# Side-chain changes in a nanobody against a SnoaL-like protein

The target was a SnoaL-like domain-containing protein from Flavobacteriales, possibly a single domain of it.

Target sequence: MMNKLNNMKKLLLLFLVIAFMGCETKTVEVPVKGGEIMLGKNKGSKFYIAPDENVDVVKNLLKSWNNMDPDGMFEVLEDTITWWVATEKKPIKADKEFIKEYLKSYDSISQVVQGYIPHQWEGQQHVVVSVASREKKYKKDGTFEDDRLFERFFVRDGKIFQVQAWSADWYTND

Starting nanobody, numbered sequentially along the chain: DVQLVESGGGLVQPGGSLRLSCAASESIVKFNMLAWYRQGPGEQRELVAVIFPSGGTYYADSVKGRFTISRDNAKNMVYLLMSNLRPEDTAVYYCNRLLGTPWGQGTQVTVSS

A model of the two together, with the target as the first chain:
């Protein structure tokens, strides 16, 4: 009699656990919105934080960049990307040949990211990943570059198609 | 404060050659990438050729195989050797750092048809 009661208690507990697990509420996640597009046909659109898989795309790019690995870079870059320097009116079209030639000038690259912000405004067809970082590049001539970077990586379909970059010298002793 | 001064432009017949020069006001060794751009009549300025510190080069498809960029670090000079010139190569040619400003006055190349 006690074994049947204990088995019924275990069965009841199991049923309660199954019933509790089966009564799963579907929550609608509402994106936190902020910021605003101020110009053009999309004026008034709010921003929200985009999915982190877009950050993973940029992390993979920068891992390959730090390894000076053009083949790895082009797993997450489109075949030709648009590279904007903020002060230029016409971008550079960069393909794998361009990047291979660019990298031949350096012995090593170290870009250390301070943060990634994946964002999108409502109706935007791509995600922007904004990145603040410090980049050291050691040239084959024995000199180096030490830059404070702000970059915007434009992501669609798991690949980067555009990069916008701002840079300034880094001075740690100042 | 770095000045880049272009020269060597002129009038040339189709199939002809010219060598453009770019003189820097200070050592070009400290620049990462040096480039030639051009702007044709009514067109936007476009990249023509790049020379990297390694000595590697990159060319726009429209000039590949016809133009050669080079540099002489001792003389602070960048060159563009243009061969087999065509009327569509008619433009003002500018020398600059790949990501740099300001622009010089450029040098006019005119290929008469």
């Amino acid at each position: 009699m006690m074994n049947k009661l204990n088995n019924m208690k275990k069965l009841l507990l199991l049923f309660l656990v199954i019933a509790f697990m089966g009564c799963e509420t579907k929550t609608v996640e509402v994106p936190v919105k902020g910021g605003e597009i101020m110009l053009g046909k999309n004026k008034g659109s709010k921003f929200y934080i985009a999915p982190d898989e877009n950050v993973d795309v940029v992390k993979n790019l920068l891992k390959s960049w730090n390894n000076m690995d053009p083949d790895g870079m082009f797993e997450v870059l489109e075949d030709t990307i648009t590279w904007w320097v903020a002060t230029e009116k016409k971008p550079i079209k960069a393909d794998k040949e361009f990047i291979k030639e660019y990298l031949k000038s350096y012995d090593s690259i170290s870009q250390v990211v301070q943060g990634y912000i994946p964002h999108q405004w409502e109706g935007q067809q791509h995600v922007v990943v904004s990145v603040a970082s410090r980049e050291k590049k050691y040239k084959k001539d024995g000199t180096f570059e030490d830059d404070r970077l702000f970059e915007r990586f434009f992501v669609r379909d798991g690949k980067i198609f555009q990069v916008q970059a701002w840079s300034a010298d880094w001075y740690t002793n100042d | 404060d770095v000045q880049l001064v272009e020269s060597g432009g002129g009038l040339v017949q189709p199939g002809g050659s010219l060598r453009l020069s770019c003189a820097a006001s200070e050592s070009i060794v400290k620049f990462n990438m040096l480039a030639w751009y051009r702007q044709g009549p009514g067109e936007q300025r476009e990249l023509v050729a790049v020379i990297f510190p390694s000595g590697g080069t990159y060319y726009a498809d429209s000039v590949k195989g016809r133009f050669t960029i080079s540099r002489d670090n001792a003389k602070n000079m960048v060159y563009l050797l243009m061969s087999n010139l065509r009327p569509e190569d008619t433009a003002v040619y500018y020398c600059n750092r790949l990501l740099g400003t300001p622009w010089g006055q450029g040098t006019q190349v005119t290929v008469s048809s």

All structures and binding outcomes here are predictions from modelled interfaces, not measurements.

1. Thr101→Tyr, in CDR3, underperformed the starting design in silico. The threonine had only grazed the target's loop residue Thr87, and the mutant could not be placed reliably on the target. An aromatic ring may have been too bulky beside this loop. The starting design remained the incumbent.

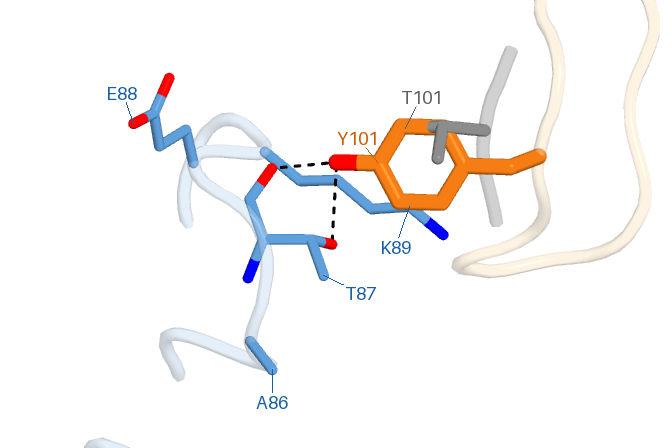
Thr101→Tyr beside target residues Ala86 to Lys89, with the old side chain in gray, the new one in orange and the target's residues in blue. Here and below, any dashes link polar atoms that lie close in one sampled model; the discussion ignores those that don't recur across predictions.

2. Ser54→Leu, in CDR2, lowered predicted affinity. The serine had rested against the target's helical Lys104 and shared a backbone hydrogen bond with Ser105. No dependable pose emerged with leucine, which perhaps suited this polar stretch of helix less well than a small hydroxyl side chain.

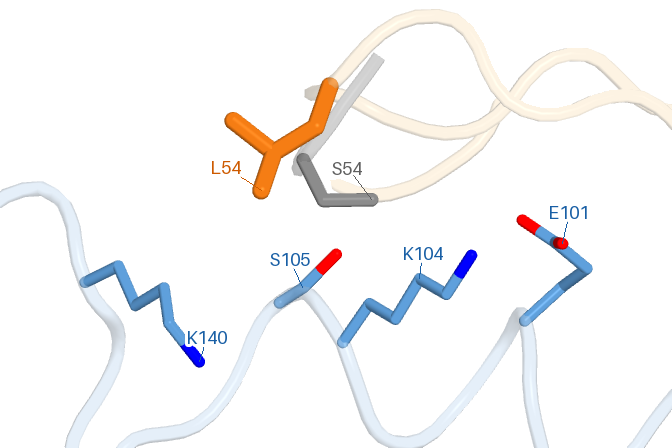
Ser54→Leu with target residues Glu101, Lys104, Ser105 and Lys140.

3. With Phe52→Thr, also in CDR2, the modelled interface deteriorated. The phenylalanine ring had lain across the target's Phe98, Glu101 and Tyr102, on one face of the helix. The mutant's placement was uncertain, but a short, branched side chain presumably could not cover the same largely aromatic surface.

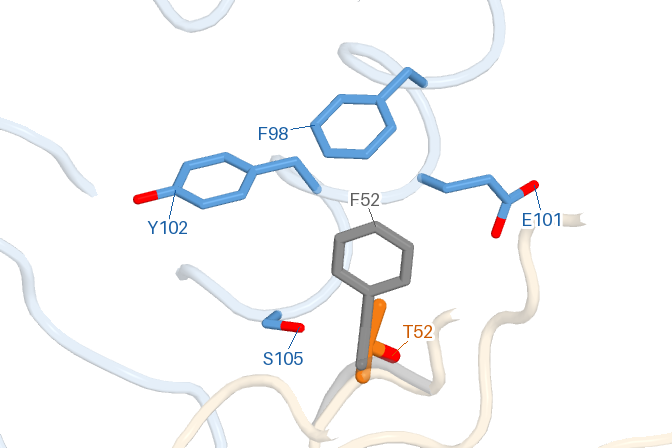
Phe52→Thr, laid onto the earlier design's pose, with target residues Phe98, Glu101, Tyr102 and Ser105.

4. Val29→Tyr in CDR1, combined with Thr101→Lys, was predicted to diminish binding. Both original residues had been peripheral, the valine brushing the target's Lys139 and Asp141 and the threonine its Thr87. Each replacement was larger, but without a trustworthy pose or a mutant separating them, neither could be blamed.

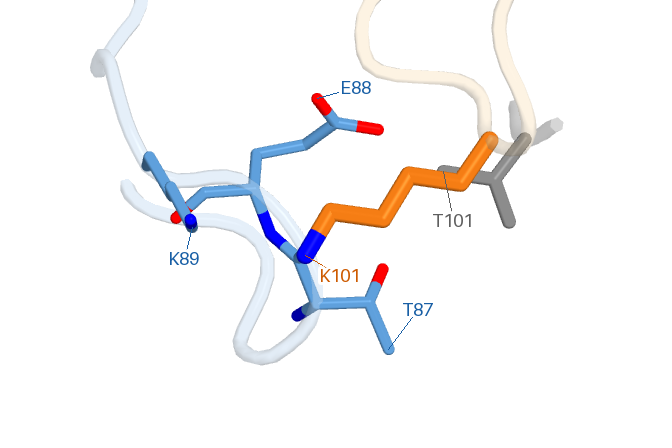
Thr101→Lys, laid onto the earlier design's pose, with target residues Thr87, Glu88 and Lys89.

5. Leu99→Phe, in CDR3, outperformed the incumbent in silico by a wide margin and replaced it. Leucine had touched the target's strand residues Trp83 and Val85; phenylalanine kept these and also reached Glu88 and Ile92. The broader ring probably filled this mostly hydrophobic patch more completely. Elsewhere, binder Met33 settled against target Ser105 and Tyr106, while binder Ser54 left Lys104. Binder Asn32 lost its hydrogen bonds to Lys139 and Glu145, although it still leaned on the lysine.

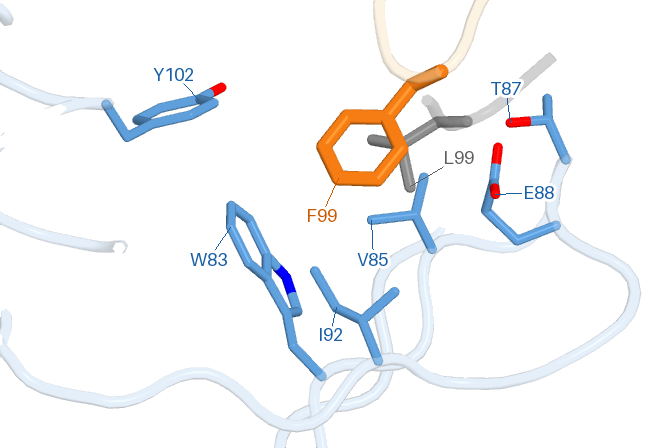
Leu99→Phe with target residues Trp83, Val85, Thr87, Glu88, Ile92 and Tyr102.

6. Predicted affinity fell sharply with Phe52→Asn and Leu98→Phe together. In the incumbent, Phe52 covered the target's Phe98, Glu101 and Tyr102, and the CDR3 leucine also met Tyr102. The mutant had no well-defined binding pose. Removing a ring from one side of that tyrosine and adding bulk nearby could each have been costly, and this mutant did not distinguish them.

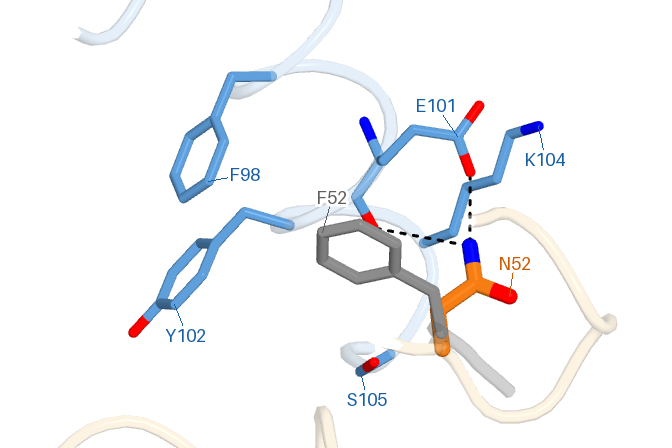
Phe52→Asn with target residues Phe98, Glu101, Tyr102, Lys104 and Ser105.

7. The CDR2 pair Pro53→Thr and Tyr58→Ile underperformed in silico. Threonine formed a backbone hydrogen bond with target Ser105, which proline had simply touched. Isoleucine lay against target Glu97, Phe98 and Glu101, whereas tyrosine had combined contact with Phe98 and a hydrogen bond to the Lys93 backbone. CDR1 also rearranged: Asn32 moved from target Lys139 to Ser105 and Tyr106, and Met33 left those residues for Phe98. The lost tyrosine bond or this shift may have outweighed the gains, but the changes were not tested apart.

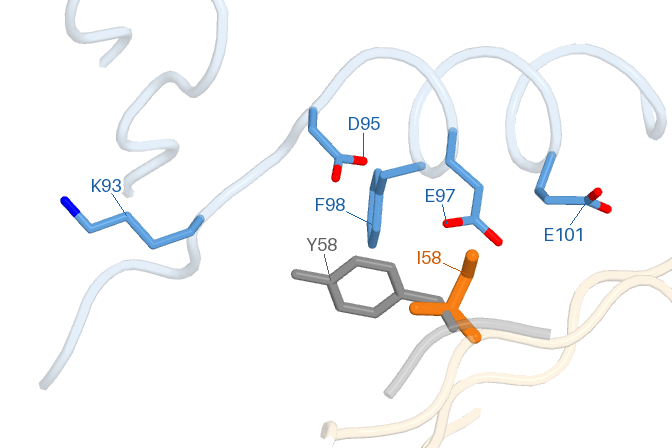
Tyr58→Ile with target residues Lys93, Asp95, Glu97, Phe98 and Glu101.

8. Phe99→Tyr was predicted to diminish binding greatly. The phenylalanine had sat among the target's Trp83, Val85, Glu88 and Ile92, and the mutant could not be positioned with confidence. Since only a hydroxyl was added, the site may have lacked either room for it or a partner to repay its loss of water.

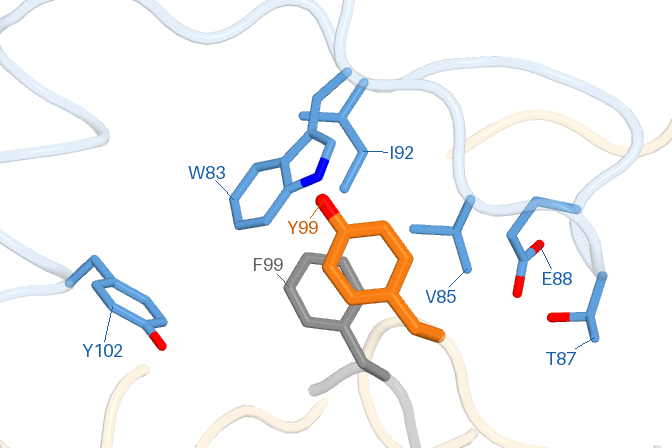
Phe99→Tyr with target residues Trp83, Val85, Thr87, Glu88, Ile92 and Tyr102.

9. With Phe31→Tyr, in CDR1, the modelled interface improved, and the mutant became the incumbent. Phenylalanine had made no lasting contact, whereas tyrosine lay against the target's loop residues Lys140 and Asp141. Next to it, binder Asn32 regained its hydrogen bond to Lys139. A ring with a polar tip plausibly suited this charged loop better than a purely hydrophobic one.

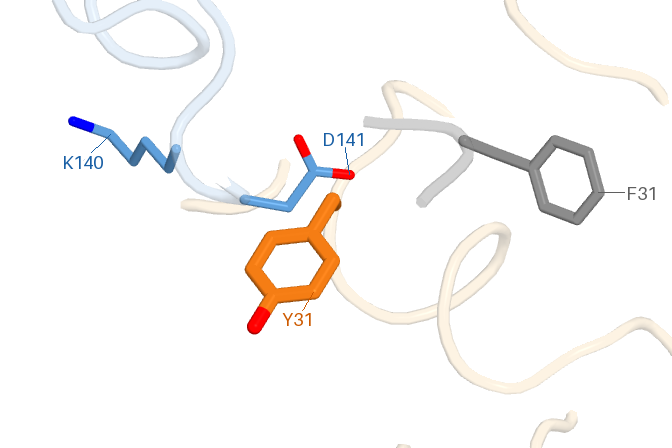
Phe31→Tyr with target residues Lys140 and Asp141, the old binder laid onto the new pose.

10. Asn32→Tyr in CDR1, together with Gly56→Arg in CDR2, reduced predicted affinity. Position 32 exchanged its hydrogen bond to target Lys139 for one to Asp141. Glycine had scarcely reached target Glu101, whereas arginine lay along it and formed a salt bridge with Glu97. Binder Leu98 also gained contact with target Phe98. These contacts did not readily explain the decline, although an exposed salt bridge often contributes little, and the lost Lys139 bond may have mattered.

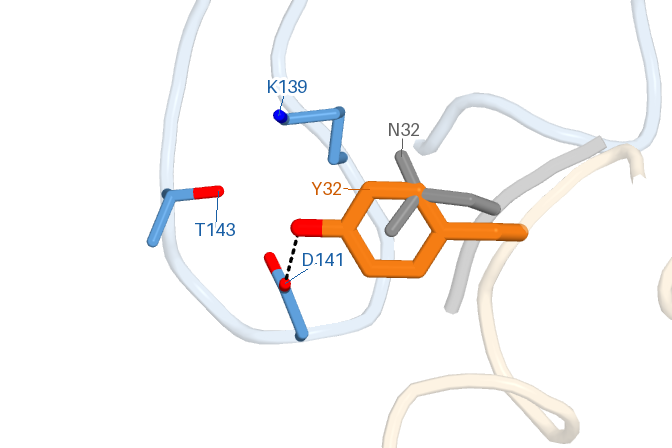
Asn32→Tyr with target residues Lys139, Asp141 and Thr143.

11. Met33→Pro in CDR1 and Pro53→Val in CDR2 were jointly predicted to boost binding, and both were carried forward. Methionine had touched the target's Tyr102, Ser105 and Tyr106, of which the new proline kept only Ser105. Valine retained position 53's contact with Ser105 and added Lys140, while binder Ser54 returned to Lys104. Proline may have stiffened CDR1 as valine extended CDR2's reach, but the gain could be assigned only to the pair.

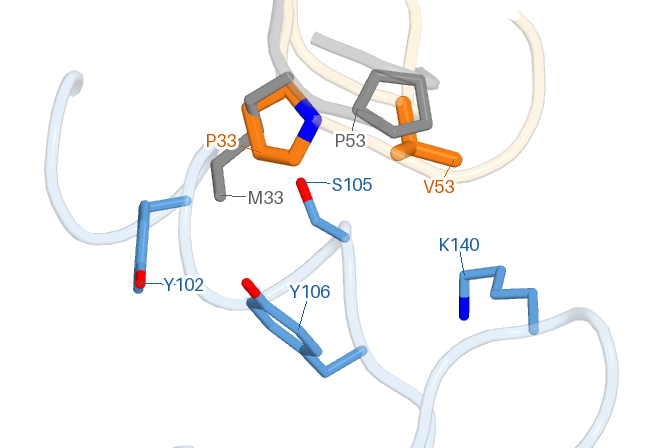
Met33→Pro and Pro53→Val with target residues Tyr102, Ser105, Tyr106 and Lys140.

12. Leu34→Met, in CDR1, left predicted affinity essentially unchanged. Neither side chain made steady contact with the target, so exchanging similar hydrophobic residues probably had little bearing on the interface. The incumbent kept its leucine.

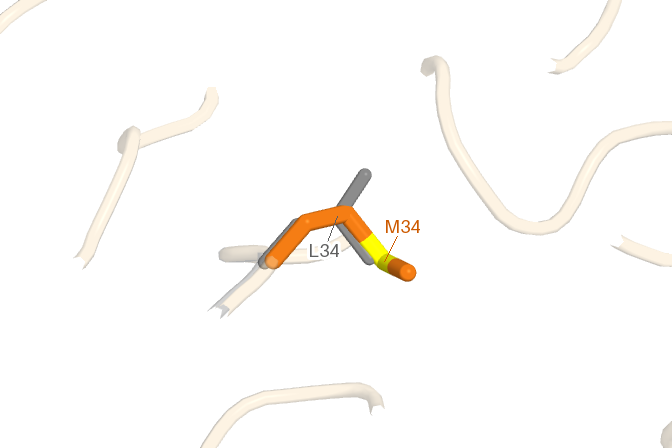
Leu34→Met, with no target residue close enough to be drawn.

13. With Phe52→Asn alone, the modelled interface deteriorated severely. Asparagine kept contact with target Glu101 but lost Phe98 and Tyr102. Binder Pro33 picked up Tyr102 and binder Tyr58 reached Ile92, but binder Thr101 left Thr87, and binder Arg97 came near the like-charged target Lys139. A small amide apparently could not replace the ring against the aromatic face of the helix, which might also account for mutant 6.

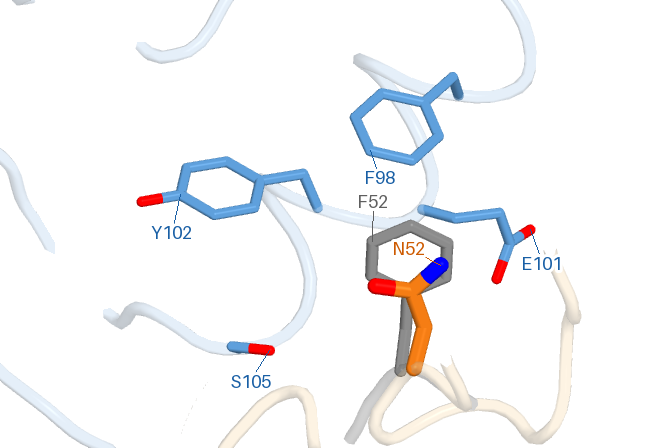
Phe52→Asn with target residues Phe98, Glu101, Tyr102 and Ser105.

14. Phe52→Ala fell far short of the incumbent in silico. A methyl group replaced the ring that had spanned target Phe98, Glu101 and Tyr102, and no reliable pose was found. Alongside the threonine and asparagine results, this suggested that being nonpolar was not enough and that the ring's size mattered.

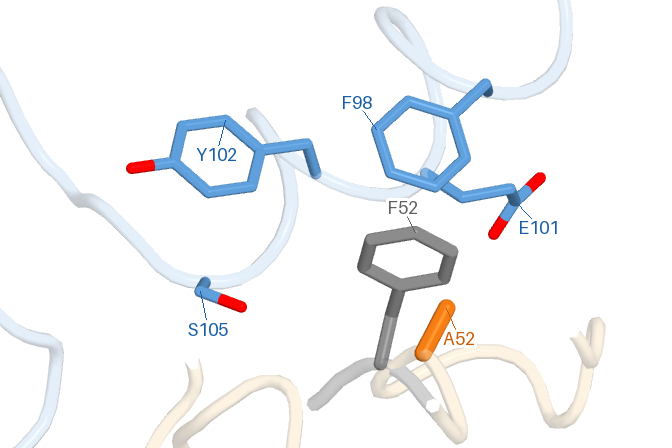
Phe52→Ala with target residues Phe98, Glu101, Tyr102 and Ser105.

15. Predicted affinity dropped steeply with Leu98→Glu. The leucine had rested against the target's Tyr102, and the mutant's binding mode was left unresolved. A carboxylate probably paid a heavy price for shedding water in these hydrophobic surroundings.

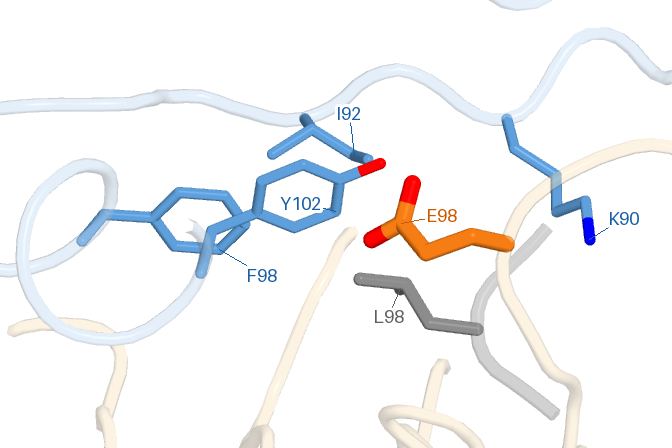
Leu98→Glu with target residues Lys90, Ile92, Phe98 and Tyr102.

16. Pro33→Thr underperformed in silico. Threonine formed a hydrogen bond to target Ser105, which proline had merely touched. The new bond may have done no more than replace bonds to water, while CDR1 lost the backbone restraint of the proline ring.

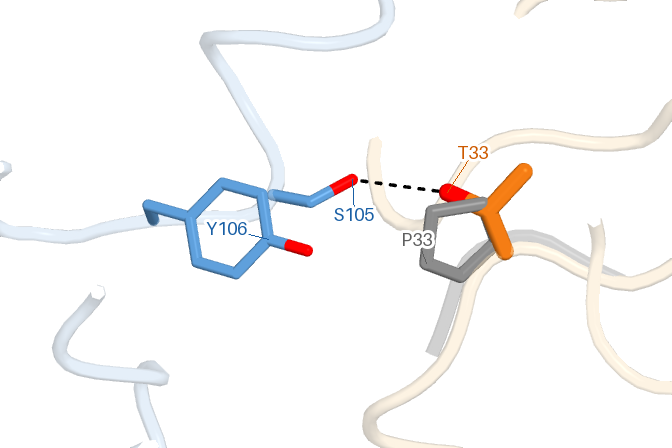
Pro33→Thr with target residues Ser105 and Tyr106.

17. Asn32→Glu with Phe99→Arg was predicted to weaken binding substantially. Glutamate turned the hydrogen bond to target Lys139 into a salt bridge but sat close to the like-charged Glu145. Arginine still touched target Val85, Glu88 and Ile92 and formed a salt bridge with Glu88, but replaced the ring's contact with Trp83 by a hydrogen bond to that residue's backbone. Binder Tyr58 gained a bond to the Lys93 backbone, while binder Tyr37 and Thr101 lost their packing against Glu88 and Thr87, respectively. Repulsion at position 32 and a charge in the hydrophobic patch were both plausible causes, and the mutant did not separate them.

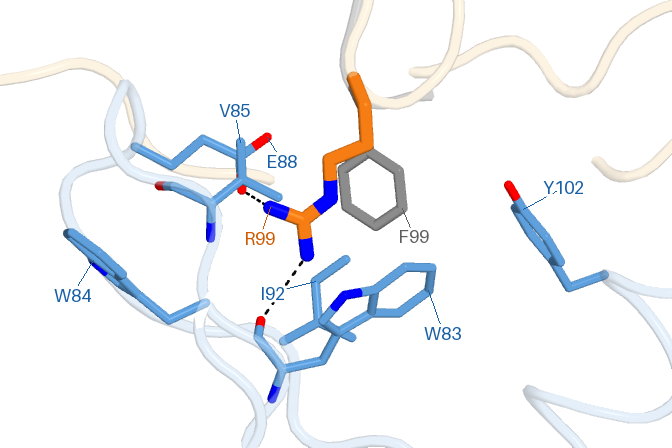
Phe99→Arg with target residues Trp83, Trp84, Val85, Glu88, Ile92 and Tyr102.

The best design overall was mutant 11, carrying Phe31→Tyr, Met33→Pro, Pro53→Val and Leu99→Phe. It far outperformed the starting nanobody in silico, and its interface was modelled with confidence.

Final sequence: DVQLVESGGGLVQPGGSLRLSCAASESIVKYNPLAWYRQGPGEQRELVAVIFVSGGTYYADSVKGRFTISRDNAKNMVYLLMSNLRPEDTAVYYCNRLFGTPWGQGTQVTVSS

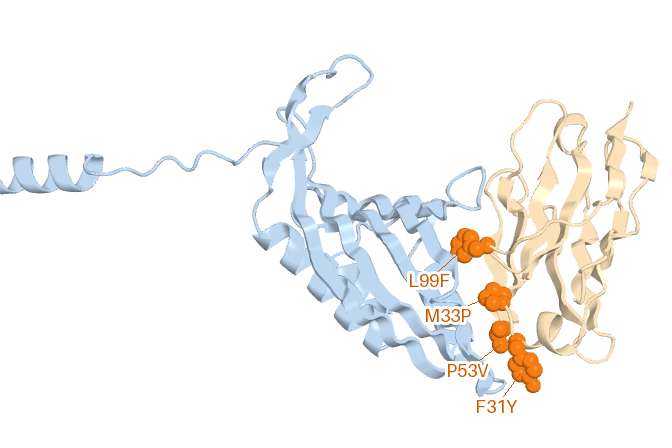
The whole final complex, with the target in pale blue, the binder in pale orange and the side chains that differ from the start as orange spheres.

The predictions favored a binder built around two phenylalanines: Phe99 in the target's patch of Trp83, Val85, Glu88 and Ile92, and Phe52 across its helical Phe98, Glu101 and Tyr102. Binder Leu98 and Tyr58 extended this hydrophobic cover over target Tyr102 and Phe98, respectively. The framework also took part, with Tyr37 hydrogen-bonded to target Glu88, Glu46 salt-bridged to Lys90 and Leu47 against Ile92, although these positions were never varied.

Around that core, the models preferred Tyr31 against the target's Lys140 and Asp141, and compact side chains along the end of the helix: Pro33 and Val53 at Ser105, and Ser54 at Glu101 and Lys104. Binder Asn32, bonded to target Lys139, was replaced only in paired changes, neither of which helped.

The predictions argued against shrinking position 52, adding a hydroxyl at 99, placing an acidic residue at 98, or introducing leucine at 54 or tyrosine at 101. Several mutants gained hydrogen bonds or salt bridges and still lost predicted affinity, so the models favored preserving the close hydrophobic fit over adding polar contacts for their own sake.